# Designing a minibinder for a Corynebacterium cysteine-rich secretory protein

The binder covers a partly aromatic helix, a neighboring loop and exposed strands on its target, a cysteine-rich secretory protein family protein from Corynebacterium. All structures and outcomes here are computed predictions, unverified by measurement.

Target sequence: MAPLATKFIDAPTANATEAQEELHVADADYATSTSAAPSTASTINMDQEILEATNKARAAEGLDPVELNAEMSSDSTTYAQFMSSTKTFEHAEGNFSENIAKSTTKKTAEQLVQDWLDSPGHRANIMDKDVTMMGAGVVHDDNGTHAVQRFF

Starting 71-residue binder: MDEIGAGNEPDDDRRVRINKDLSVRERFRESLEARLAQARRHYEEAIRDGDEEKARAVREFMDKLIAQLRR

In silico complex, binder last:
């Protein structure tokens, strides 16, 4: 019943043209289902909103946009959940750039990105000209808000 | 009050080991291995502290990383 999946938007991805291997589609196909009668909602996720705010800031500095990758966002959300569940606040180890945030209030994606931009080291991660992809995840629960943004 | 200063700094020094010559997929996978090692240390601490709730949360996280590595 939940159609999802993947309706994946065909984001332009990129032109990296060559990498048309964007077929990381999990589900192959889409949907041909008709259960989309007035589908309830757009699936704008916080990772997409964070991407948009990030690329707006990068564009203002003349940088190319980064692309969002769903597996990287899922991994970022899993780490945000780990920090919440274990009550830790530390960077994940790994070969990527990472911004994290913790808050007692719920924040919008624009607020999170602005907070990172207002911090020189986090801003440097957002403005890195050598990264091409991003993932992000935000968890809101009884332990507060935890956010993770990673660049590859 | 929010905490973004204490753990939000990007730790430029932590990035000195990032190898930008690896493909994005290789860096993603290498990162899963590093994170599994980090999680194992948290698990050992939780067990040592008798914190069963934390140990369970860490184990669940480790299982997800292991599943991704087997893919």
């Amino acid at each position: 019943m939940a159609p999802l999946a993947t309706k994946f938007i065909d984001a332009p991805t990129a032109n990296a043209t060559e990498a048309q291997e964007e077929l990381h589609v999990a589900d192959a196909d889409y949907a041909t289902s008709t259960s989309a009668a007035p589908s309830t909602a757009s699936t704008i996720n916080m990772d997409q909103e964070i991407l948009e705010a990030t690329n707006k800031a990068r564009a203002a500095e003349g940088l190319d946009p980064v692309e969002l990758n769903a597996e990287m966002s899922s991994d970022s959300t899993t780490y945000a959940q780990f920090m919440s569940s274990t009550k830790t606040f530390e960077h994940a180890e790994g070969n990527f750039s990472e911004n994290i945030a913790k808050s007692t209030t719920k924040k919008t994606a624009e607020q999170l990105v602005q907070d990172w931009l207002d911090s020189p080291g986090h801003r440097a991660n957002i403005m890195d000209k050598d990264v091409t992809m991003m993932g992000a995840g935000v968890v809101h629960d009884d332990n507060g808000t935890h956010a993770v943004q990673r660049f590859f | 009050m929010d905490e973004i200063g204490a753990g939000n700094e990007p730790d430029d020094d932590r990035r000195v080991r990032i190898n930008k010559d690896l493909s994005v997929r290789e860096r993603f996978r290498e990162s899963l291995e590093a994170r599994l090692a980090q999680a194992r240390r948290h698990y050992e601490e939780a067990i040592r502290d008798g914190d069963e709730e934390k140990a369970r949360a860490v184990r669940e996280f480790m299982d997800k990383l292991i599943a991704q590595l087997r893919r």

Each trial changes the parent, meaning the best design so far.

## Trial 1: R27I

Arg27, in the binder's first helix, rests against target Asn95 and Phe152. R27I is predicted to impair binding and is dropped. Isoleucine keeps only Phe152, perhaps being too short to reach both.

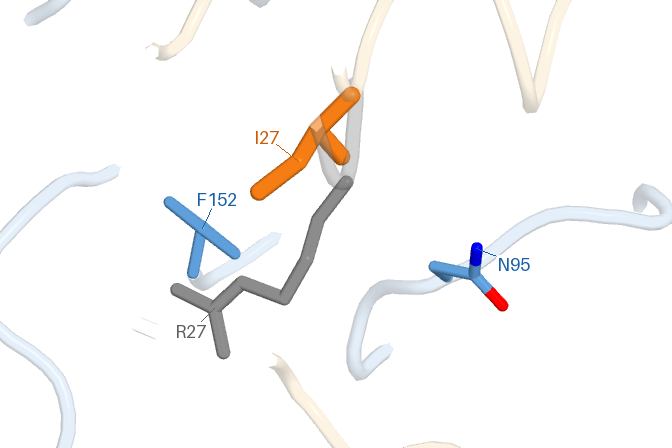
R27I beside target Asn95 and Phe152, with the old side chain gray, the new one orange and target residues blue. Dashes in these pictures mark polar contacts in a single prediction; the text counts only contacts that most of the models share.

## Trial 2: R35E

First-helix Arg35 pairs with target Asp75 and touches Tyr79 and Ala92, close to Arg150. Predicted binding improves after R35E, which is carried forward. Glu35 forms a salt bridge with target Arg150 and a backbone hydrogen bond with Glu93. Removing the repulsion between two arginines probably helps.

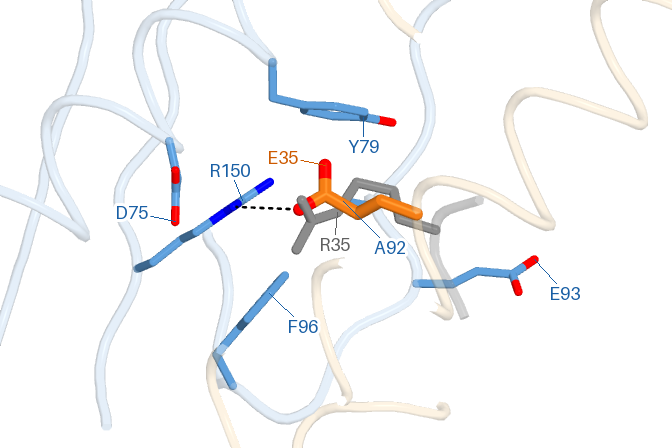
R35E among target Asp75, Ala92, Glu93 and Arg150.

## Trial 3: I4S/V24P

Ile4, on the binder's strand, touches target Asp115, and first-helix Val24 touches target Met133. Upon I4S/V24P, the complex is expected to form more readily, and both changes are kept. The binder shifts: Ser4 has no lasting contact, while Pro24 meets target Met133 and Phe152. Its ring may suit this nonpolar patch, but neither change is tested alone.

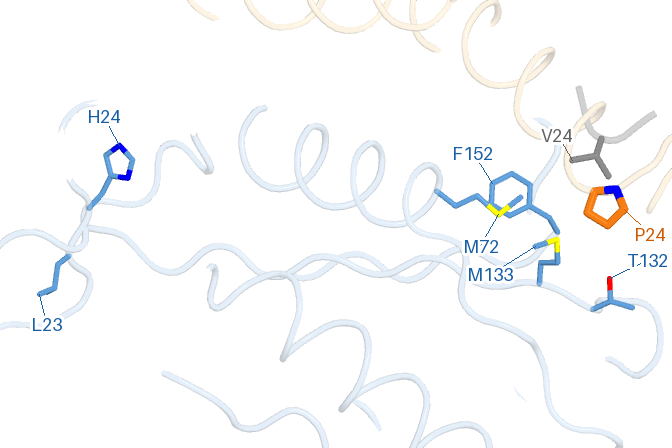
V24P beside target Met133 and Phe152.

## Trial 4: D11E/F28P/A34S

Binder loop residue Asp11 touches target His91. In the first helix, Phe28 lies against target Glu71, Met72, Asp75 and Phe152, and Ala34 against target Glu93. The computed verdict is strongly unfavorable, so the parent stays. No reliable placement emerges from which to read contacts. Proline may disrupt the helix while removing a large ring, though the other changes could contribute.

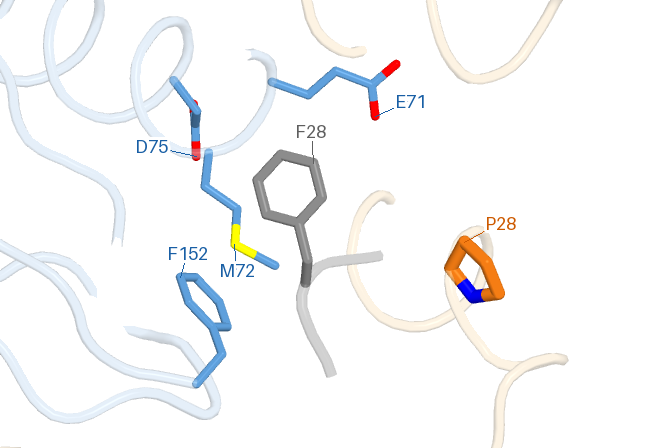
F28P laid onto the parent's pose, with target Glu71, Met72, Asp75 and Phe152.

## Trial 5: R27K/F28Y

Binder Arg27 and Phe28 share target Phe152, and Arg27 also reaches target Asn95. With R27K/F28Y, the modelled grip is far worse, and the pair is discarded. In a shifted pose, Lys27 misses Asn95, while Tyr28 leaves target Glu71 and hydrogen-bonds to Asp75 and Arg150. Those bonds may not repay the cost of taking a hydroxyl out of water, but lysine could also be responsible.

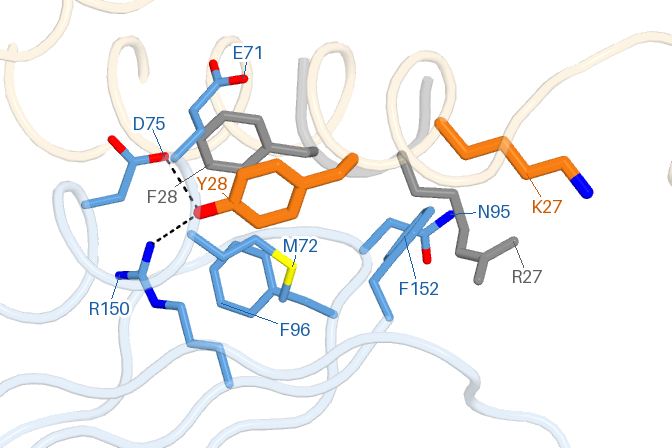
R27K/F28Y among target Asp75, Asn95, Arg150 and Phe152.

## Trial 6: E3P/F28Y/K64Q

On the binder, Glu3 grazes target Lys102 and Thr104, Phe28 covers the patch around target Met72, and second-helix Lys64 touches target Thr78. Next to the parent, this variant is predicted to bind far worse and is dropped. The binder moves, Pro3 has no stable partner, and Gln64 only brushes Thr78. Tyr28 trades its packing for a hydrogen bond to target Asp75. Both tyrosine variants fare badly, suggesting a preference for phenylalanine, although neither isolates it.

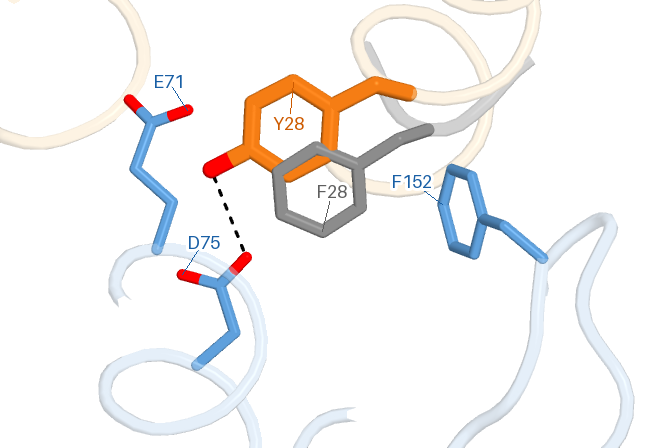
F28Y near target Glu71, Asp75 and Phe152, with the parent laid onto the new pose.

## Trial 7: G7E/R14I

In the binder's loop, Gly7 has no regular contact, while the Arg14 backbone hydrogen-bonds to target Glu98 and Asn125. G7E/R14I severely impairs predicted binding and is not kept. Glu7 reaches target Phe89 and His122, and Ile14 exchanges its backbone bonds for contact with target Phe96. Losing flexible glycine or adding branched isoleucine may constrain the loop.

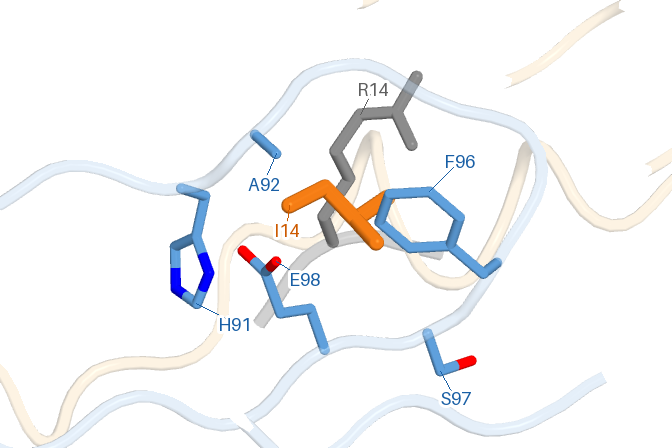
R14I near target Phe96 and Glu98, with the parent laid onto the new pose.

## Trial 8: E35Q/F61L

Binder Glu35 pairs with target Arg150 near the like-charged Asp75, and second-helix Phe61 covers target Thr78, Tyr79 and Phe82. Computed binding remains comparable, so the parent stays. Gln35 hydrogen-bonds to both Asp75 and Arg150, whereas Leu61 retains only Phe82. A neutral amide plausibly suits the mixed charges, though the two changes might offset each other.

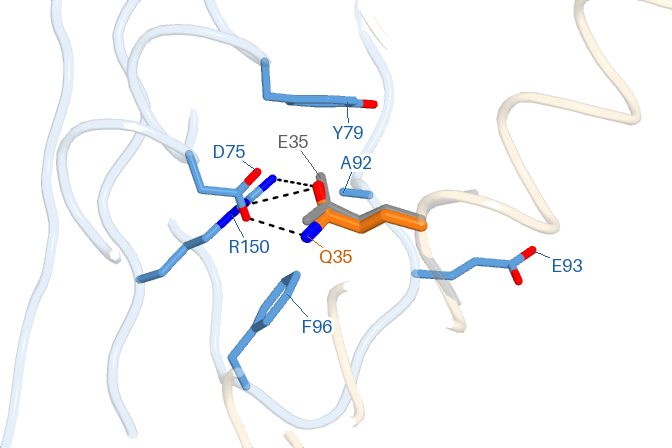
E35Q among target Asp75, Ala92 and Arg150.

## Trial 9: A6R

Ala6, on the binder's strand, makes no sustained contact. Upon A6R, the complex is predicted to form as readily as before, and the parent is retained. Arginine finds no steady partner either, which likely explains the result.

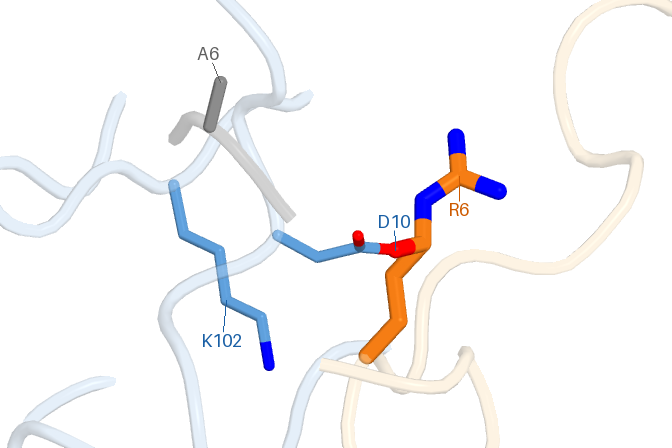
A6R with target Asp10 and Lys102, the parent laid onto the new pose.

## Trial 10: L65R

Leu65, in the binder's second helix, skims target Asp75. The predicted verdict on L65R is neutral, and it is not adopted. As the binder shifts, Arg65 forms a salt bridge with target Asp75 and a hydrogen bond to Thr78. Repulsion from nearby target Arg150 may cancel these gains.

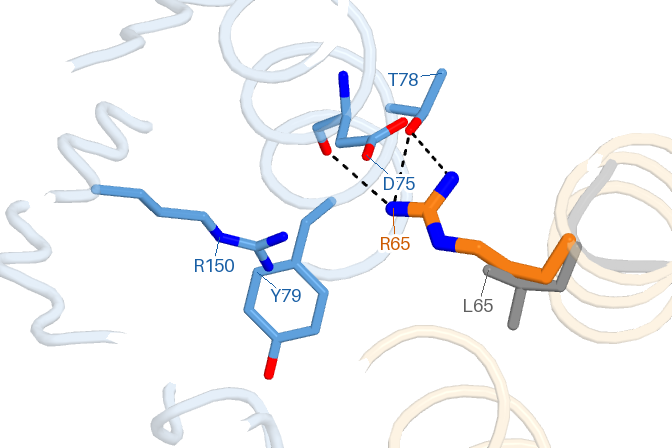
L65R near target Asp75, Thr78 and Arg150, with the parent laid onto the new pose.

## Trial 11: K20P/F61L

Binder loop residue Lys20 grazes target Asp130, and Phe61 spans target Thr78, Tyr79 and Phe82. With K20P/F61L, the binder is expected to grip far worse, so the parent stays. Pro20 has no lasting contact, Leu61 keeps only Phe82, and the first helix loses its packing against target Met133 and Met72. F61L is tolerated alongside E35Q, so suspicion falls on proline reshaping the loop.

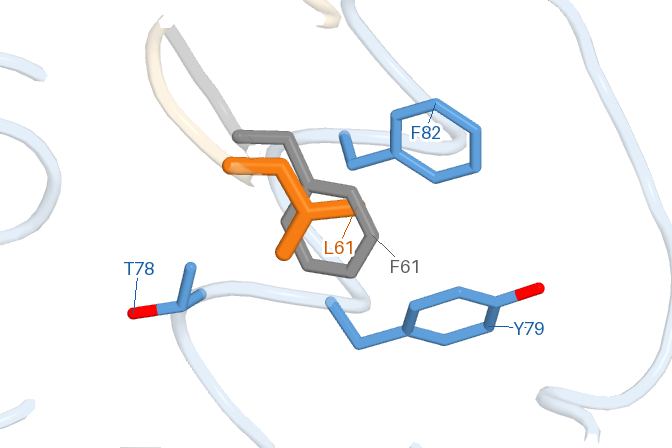
F61L beside target Thr78, Tyr79 and Phe82.

## Trial 12: R14W

Binder Arg14 holds target Glu98 and Asn125 through its backbone. Next to the parent, the R14W variant is predicted to bind about equally well and is not kept. In a shifted pose, Trp14 lies against target Gly121 and His122, and its backbone bonds to His91. The new contacts seem to substitute for the old.

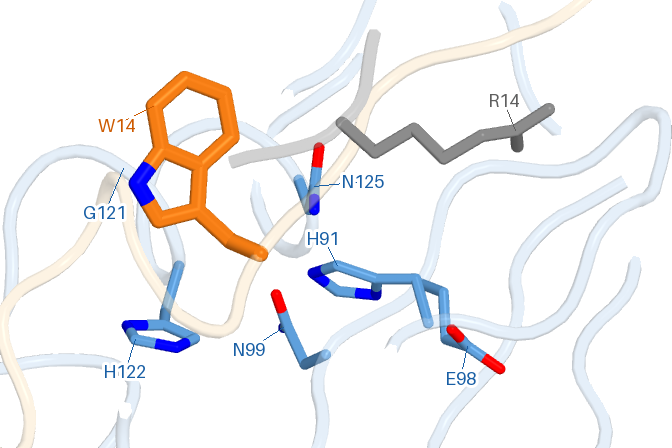
R14W near target His91, Gly121 and His122, with the parent laid onto the new pose.

## Trial 13: E3I/A6R/K64F

Binder Glu3 brushes target Lys102 and Thr104, Ala6 has no steady partner, and Lys64 touches target Thr78. The combination improves predicted binding and becomes the parent.

The pose changes, setting Ile3 against target Ala101, Trp116 and His122. Arg6 lies on target His91 and Phe96, hydrogen-bonds to the backbone of Ala92, Gly94 and Phe96, and uses its own backbone to hold His91, Glu98 and Asn125. Phe64 covers target Ser74, Asp75 and Thr78. Since A6R alone is neutral, isoleucine may seat the strand where arginine can engage, but the separate contributions are unknown.

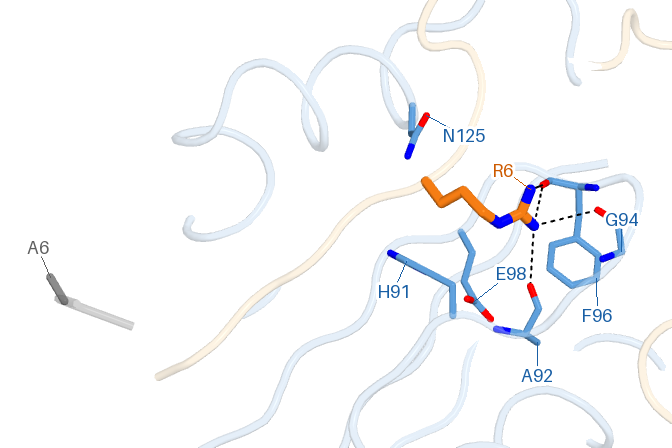
A6R among target His91, Phe96, Glu98 and Asn125, with the previous parent laid onto the new pose.

## Trial 14: L32V/K54I/V58T

Binder Leu32 skims target Asp75, while second-helix Lys54 and Val58 touch target Thr86 and Phe82, respectively. Modelled binding deteriorates, and the changes are dropped. All three positions keep their partners, but binder Gln38 loses its bond to target Glu90, and Ala57 leaves target Ser85. Polar threonine may suit the Phe82 ring less well, though the contacts single out no cause.

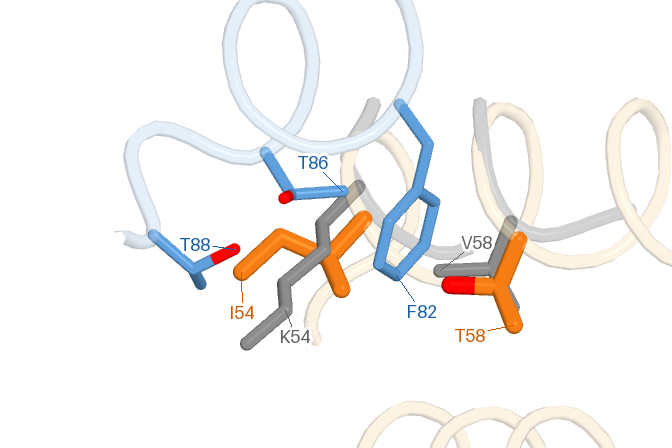
K54I/V58T beside target Phe82, Thr86 and Thr88.

## Trial 15: I3L/L65F

Binder Ile3 nestles against target Ala101, Trp116 and His122, and Leu65 grazes target Asp75. Upon I3L/L65F, the complex is predicted to form far less readily, so the parent stays. Leu3 leaves that patch and merely brushes target Asp115 and Ser119, while Phe65 gains nothing. Lost strand packing is the likelier cause, though it is not isolated.

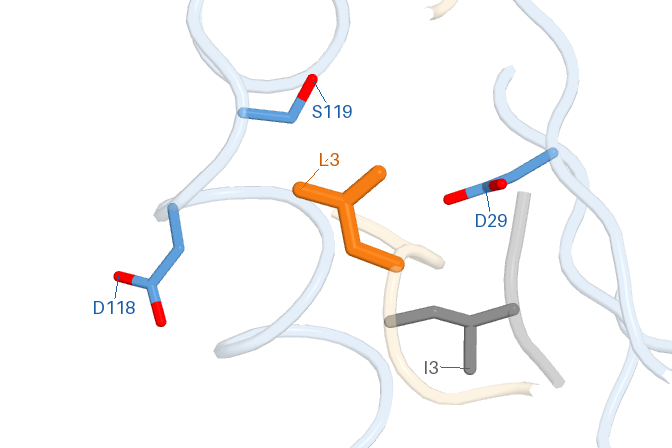
I3L near target Asp118 and Ser119, with the parent laid onto the new pose.

## Trial 16: E35H

Binder Glu35 touches target Ala92 and pairs with Arg150, near Asp75. The computed verdict on E35H is strongly unfavorable, and glutamate stays. His35 hydrogen-bonds to target Asp75 and the Glu93 backbone and touches Ala92 and Phe96, but loses Arg150. Glutamate and glutamine both bond to that arginine, suggesting it is the partner that matters.

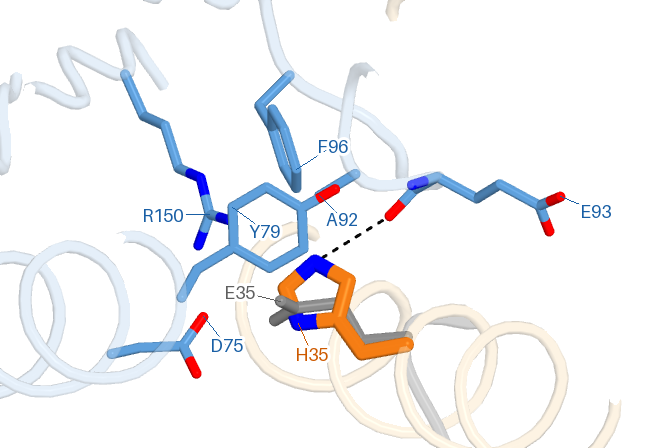
E35H among target Asp75, Glu93, Phe96 and Arg150.

## The final design

The best design comes from trial 13 and carries E3I/I4S/A6R/V24P/R35E/K64F. It is predicted to bind far better than the start, with a confidently modelled interface.

Final sequence: MDISGRGNEPDDDRRVRINKDLSPRERFRESLEAELAQARRHYEEAIRDGDEEKARAVREFMDFLIAQLRR

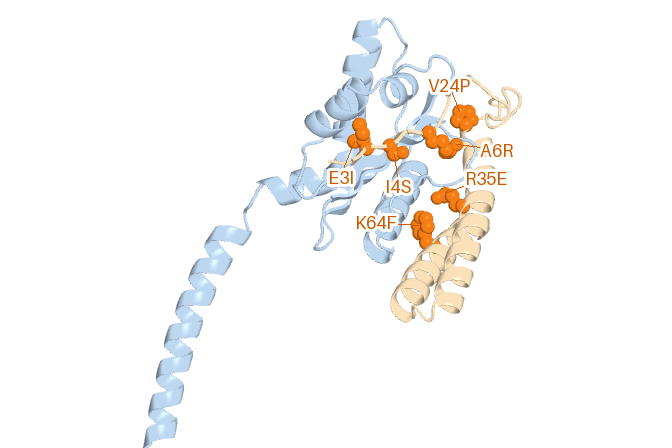
The final complex, with the target pale blue, the binder pale orange and side chains that differ from the start as orange spheres.

## What this target wants

The predictions favor a binder strand whose backbone pairs with target Glu98, Ile100 and Lys102. In the best design, it places Ile3 against target Trp116, the small Ser4 by target His91, and Arg6 along the adjoining target loop.

On the first helix, they favor Pro24 and Phe28 over the target's nonpolar Met72, Met133 and Phe152, and a long Arg27 reaching target Asn95. Position 35 gives the clearest evidence: it prefers a side chain that bonds to target Arg150, such as glutamate or possibly glutamine. On the second helix, nonpolar Val58, Phe61 and Phe64 cover the target helix around Thr78 and Phe82.

The predictions argue against arginine or histidine at binder position 35 and isoleucine at 27. Less certainly, because they appear only in combinations, they disfavor proline at 20 or 28, tyrosine at 28, leucine or proline at 3, and the G7E/R14I pair. Extra hydrogen bonds or salt bridges alone do not ensure better predicted binding.